Design review of a minibinder against an Imm-5-like domain-containing protein

The target, an Imm-5-like domain-containing protein from Bacillota, has this sequence: MDWIEETKLKLKKKNKILFSDRSILLTDLAEALAGENRRVLILWAFDLAQQTAGVLEERYPFDTRPMRALEVCGLWAQGKVKMPEARRAILDCHRAAKVRDSEEDIALYHAVGQACSVVHTGRHAIGFPIYELTALVRGYGIEACREPVEKRVEEYWEKLRFWSTHEEQAPLQWAEFLR

The starting design is a 67-residue minibinder: MTAAEEAERRYRRAVEAGEFLFDILDRLLGELPVSAEEMRAIIRRSDDPNPGRSADYVDDYVAFADY

A model of the two together, with the target as the first chain:
């Protein structure tokens, strides 16, 4: 079965989100992420989400909420800020989506917020691909999205393999709850 | 009809529509007097593709209820 046909069904239903943990493209990645340690998941999610927040910053230069969420949550992962401050930054990122008209950009805001939530709960890691791939389909359109989506999935795997074997190269000193 | 029953009905419709989880929670917990525990239970009984992960996200969301 082709993931494009799966995605077309969700588009026909007018679903906002076009993927899930059960999607053809994501089921193996979801299983791999579920078996991975939380520190690798944080590094992986933040590495990917920095690119996403960069796209939003380019489009909306005065909206610092996506980059701020990553910054604050990076400090949270290091024990330098407390959970309520970090969660507020995550909430602000998600709520920033409400002021946007672009279905692509809305999904990108939620993707960044989901990635930041990985600091608290590793199971949220798959949520970033679910939302970011939704954004790619919206941005390219269903007829042109195959190559960019499949390339991004390959990048998810490449970065996961990298961080799984290079965790000690991270520039972070971990908070106690993450050790 | 209780708030929990109404929240459950609305959650099921939102999941079927494929809405972003944050948007669902922000709306339901903002509009209905439903506790985090009730919301997690509703999610676990639903057709959500990953009820455990979605229920865990309630805890992330609720932290802001105290500001």

The site is mostly helical. Target residues R87, L91, H94, R95, H110, H120, R123 and H124 face the binder's second and fourth helices, while target loops around K16 and D21 meet the binder's loops. All structures and binding effects described here are computed, not measured.

The first design combines P49D and Y57T, and by the model's reckoning it binds far more weakly than the start. The binder's loop residue P49 rests against target S20 and hydrogen-bonds through its backbone to target R22; aspartate keeps neither contact. In the fourth helix, Y57 reaches target H94 and H124, whereas the shorter threonine meets Q114 instead.

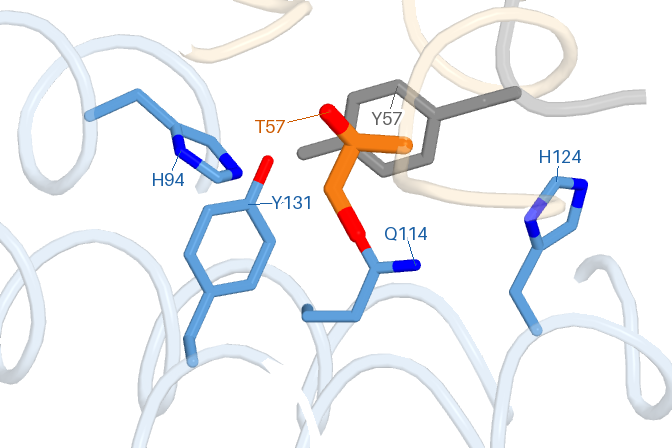
Y57T near target H94, Q114 and H124, with the old binder laid onto the new pose, the old side chain gray, the new one orange and target residues blue. The close-ups each come from a single predicted structure, whose polar contacts are dashed; the description keeps to bonds found in a majority of the models.

With F22L and F64A, predicted binding drops sharply. The binder's F22, in the second helix, lies against target L91, H94, R95 and H110, and its loop residue F64 covers target R87 and L91. Both replacements remove an aromatic ring beside L91, but the model cannot place this variant reliably, so the cause is uncertain.

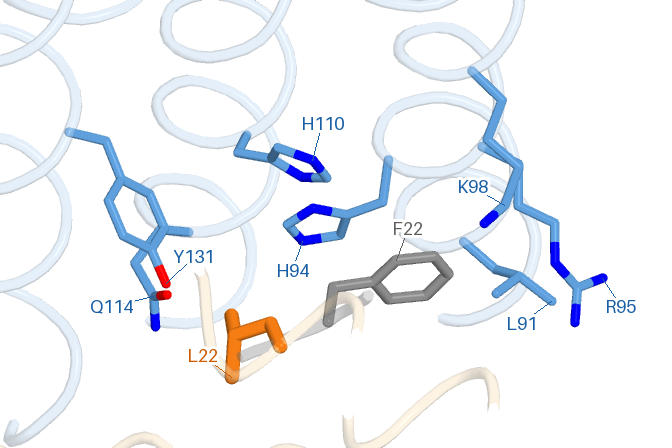
F22L laid onto the earlier pose, near target L91, H94, R95 and H110.

G18V and D56N probably leave the binder holding the target much less tightly, and no dependable complex emerges. The binder's G18 forms backbone hydrogen bonds with target K16 and I17, an arrangement that branched valine may strain. Asparagine at binder position 56 lacks the charge for the original salt bridge to target R123.

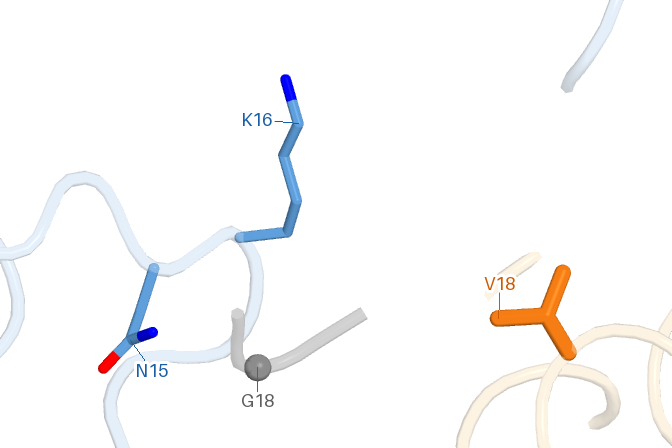
G18V laid onto the earlier pose, beside target N15 and K16.

Under F20D and R53Y, the interaction is predicted to be strongly disfavoured. The binder's F20 nestles among target K16, I17, I106, A107, H110 and Y131, largely nonpolar surroundings that would suit aspartate poorly. Its R53, in the fourth helix, lies along target R123, H124 and I126. The variant's placement is too uncertain to assign new contacts.

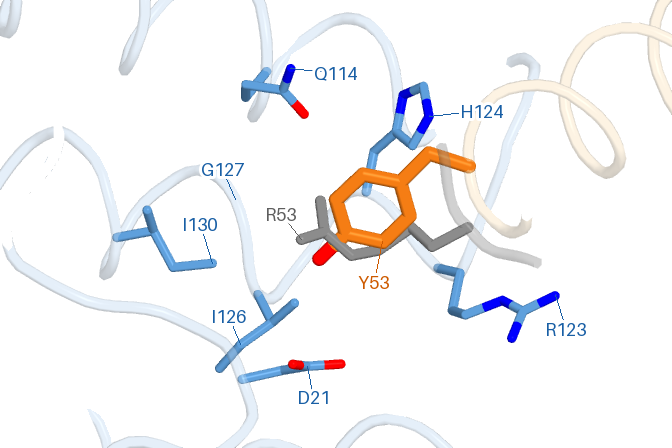
R53Y near target D21, R123, H124 and I126.

The design with L21I and D56Y loses much of its predicted affinity and finds no convincing placement. The binder's L21 only grazes target Y131, so its contacts explain little. Tyrosine at binder position 56 puts a bulky neutral ring where aspartate pairs with target R123.

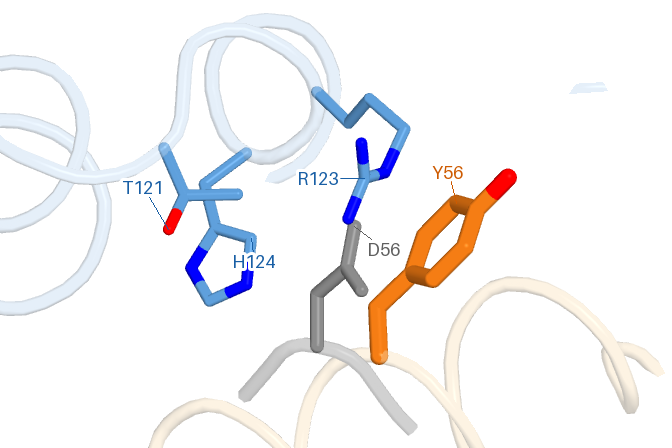
D56Y near target T121, R123 and H124.

The model rates F22Y with D26L a weaker binder than the start, which is still the best design so far. The binder docks differently: Y22 leaves the target's H94 region to hydrogen-bond with Q114 and lean on R123 and H124. Binder D26 forms salt bridges with target R95 and K98, which leucine cannot do, and L26 ends up against target I130.

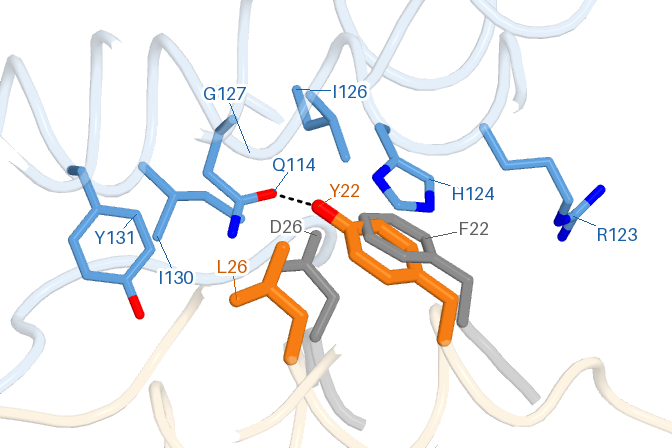
F22Y and D26L near target Q114, R123, H124 and I130, with the old binder laid onto the new pose.

Pairing F22L with R53Y moves modelled binding steeply downward, with no trustworthy docking. Leucine offers less surface to target L91 and H94, and tyrosine replaces a flexible, charged chain beside target R123 and H124. Both have appeared in other pairs, but neither is tested alone.

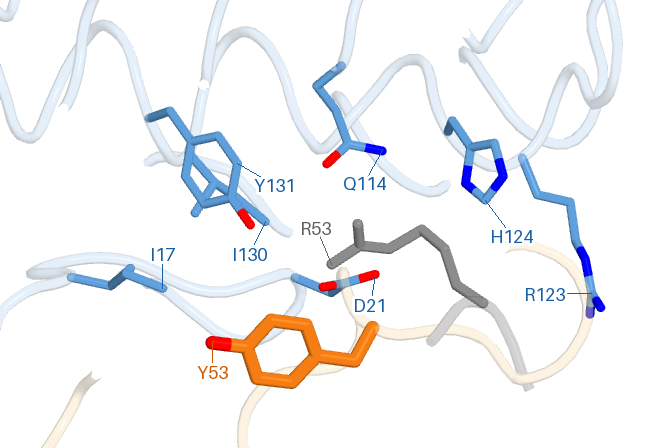
R53Y laid onto the earlier pose, near target D21, R123 and H124.

F22W and D60G are expected to loosen binding greatly. The binder takes another orientation, with W22 against target Q114, S117 and H124. In the fourth helix, D60 pairs with target R87 and hydrogen-bonds to H120 and H124, whereas glycine only brushes H120 and T121. Glycine may also destabilize that helix.

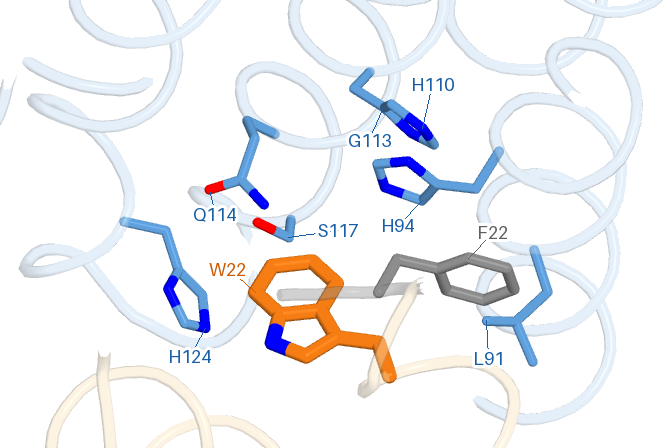
F22W near target H94, Q114, S117 and H124.

With D48S and Y57K, the computed interaction is heavily disfavoured and the binding mode unresolved. The binder's loop residue D48 has no lasting target contact to lose. Lysine at binder position 57 gives up the ring that spans target H94 and H124, and its charge may sit poorly on this basic surface.

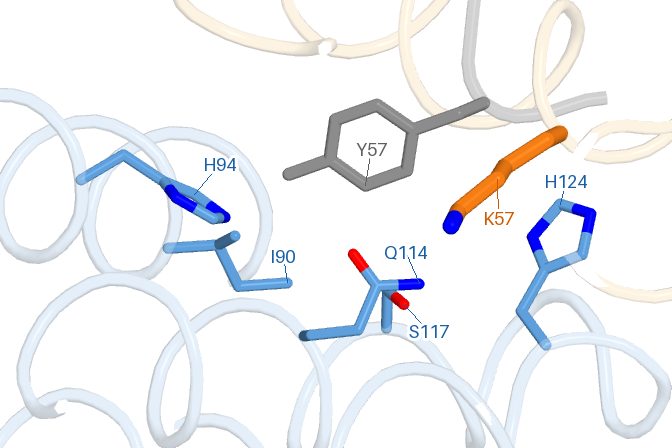
Y57K near target H94, Q114 and H124.

The D48E and P49A variant loses predicted affinity. Binder position 48 still makes no lasting contact, and A49 lets go of target S20 and R22. The binder shifts, breaking its D23 hydrogen bond to target H110 and its D26 salt bridge to target R95. Proline's rigidity may help hold the loop in place.

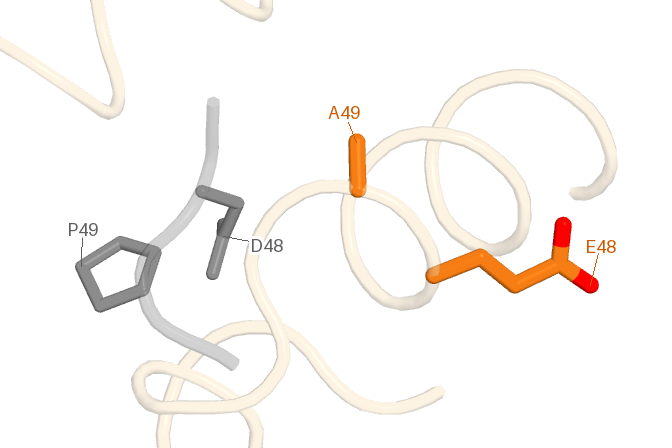
P49A and D48E, with the old binder laid onto the new pose and no target residue close enough to draw.

By the model's estimate, A17S with R53E makes a far weaker binder, with no reliable placement. A17, in the binder's first helix, bonds to target N15 and K16 through backbone atoms that serine also has. Glutamate reverses the charge at binder position 53 and could be repelled by target D21.

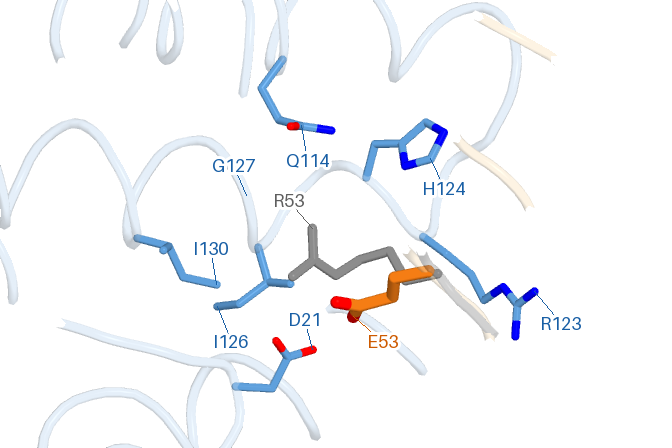
R53E laid onto the earlier pose, near target D21, R123 and H124.

With F22Y and D60L, modelled binding rises sharply, making this the best design so far, and both mutations carry forward. Binder Y22 keeps phenylalanine's contacts with target L91, H94, R95 and H110. L60 trades aspartate's polar bonds for contact with target I90 and H120, and binder Y57 now also meets target S117. Burying leucine against I90 plausibly outweighs the lost salt bridges, from D60 to target R87 and D26 to target R95, though neither mutation is isolated.

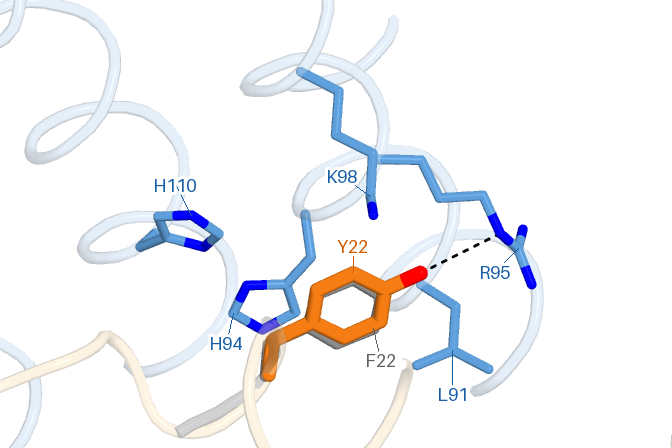
F22Y near target L91, H94, R95 and H110.

Adding D56L and Y61T probably leaves binding much looser than in the best design so far. The binder shifts, and L56 meets target Q114 in place of T121 and R123. Binder Y61, in the fourth helix, covers target L91, but threonine makes no lasting contact. A new salt bridge from binder D66 to target R87 apparently does not compensate.

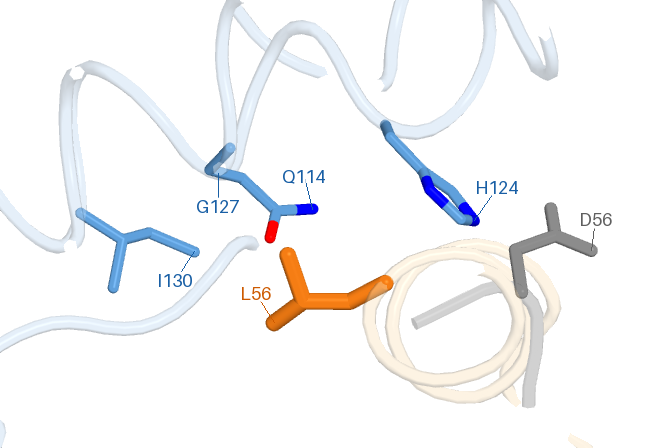
D56L near target Q114 and H124, with the old binder laid onto the new pose.

Under A17Q and Y22S, the interaction is predicted to be favoured over the best design so far, and both mutations are kept. Binder Q17 loses the backbone bond to target K16 and only skims that loop. S22 exchanges broad ring contact for hydrogen bonds to target H94 and H110, suggesting that a small hydroxyl suits these histidines. Binder D26 switches from target K98 back to R95, and binder D59 gains a hydrogen bond to target H120. The gain belongs to the pair.

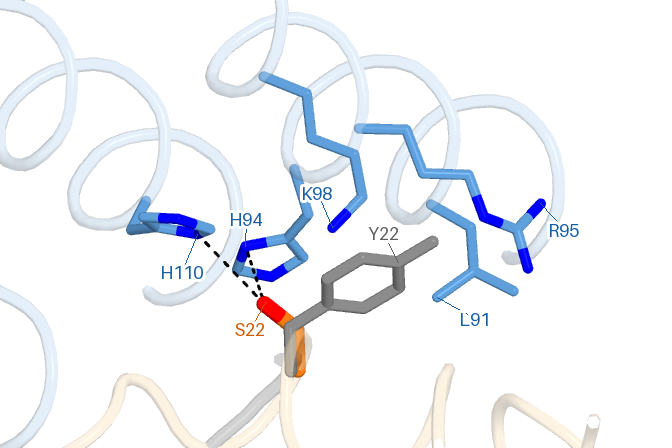
Y22S near target H94, R95 and H110.

Built on that design, the D59M and A65S variant loses a great deal of computed affinity and cannot be docked with confidence. Methionine is poorly suited to replace the hydrogen bond from binder D59 to target H120. The binder's loop residue A65 makes only a glancing contact with target P84.

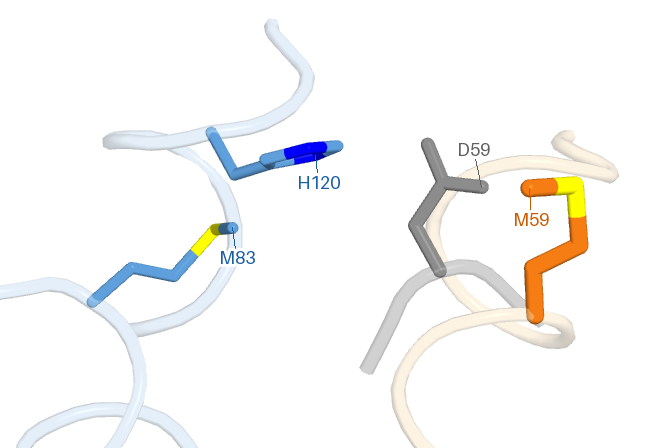
D59M near target M83 and H120.

The model judges G18F with Y57Q far weaker than the best design so far, and its placement is unreliable. Phenylalanine at binder position 18 may crowd the backbone pairing with target K16 and I17. Binder Y57 hydrogen-bonds to target H94 and the G113 backbone while lying against Q114, S117 and H124, a space glutamine is unlikely to fill.

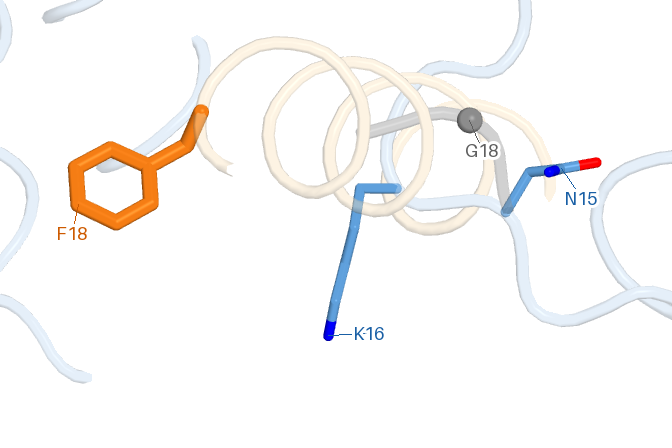
G18F laid onto the earlier pose, beside target N15 and K16.

The best design overall carries A17Q, F22S and D60L, and is predicted to bind far better than the start, with a confidently modelled interface: MTAAEEAERRYRRAVEQGEFLSDILDRLLGELPVSAEEMRAIIRRSDDPNPGRSADYVDLYVAFADY

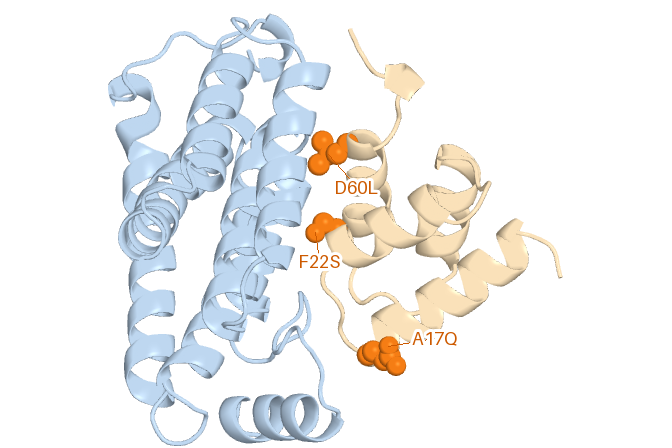
The final complex, with the target pale blue, the binder pale orange and side chains that differ from the start as orange spheres.

The predictions favour a binder that sets nonpolar side chains into the target's recesses and acidic ones against its basic residues. That means binder F20 among target I17, I106 and Y131, Y57 between target H94 and H124, L60 against target I90, and Y61 over target L91. Around these, binder D23, D26, D56 and D59 pair with target K98, R95, R123 and H120 respectively, and binder R53 pairs with target D21. Binder position 22 need not be aromatic, since serine can bond to target H94 and H110.

The predictions also favour keeping the binder's G18 and P49 against the target's loops. They discourage bulk at position 18, charge at 20, loss of the acids at 26, 56 and 59, and replacement of R53, Y57 or Y61. Every design changes two residues at once, so each single-position preference remains an inference.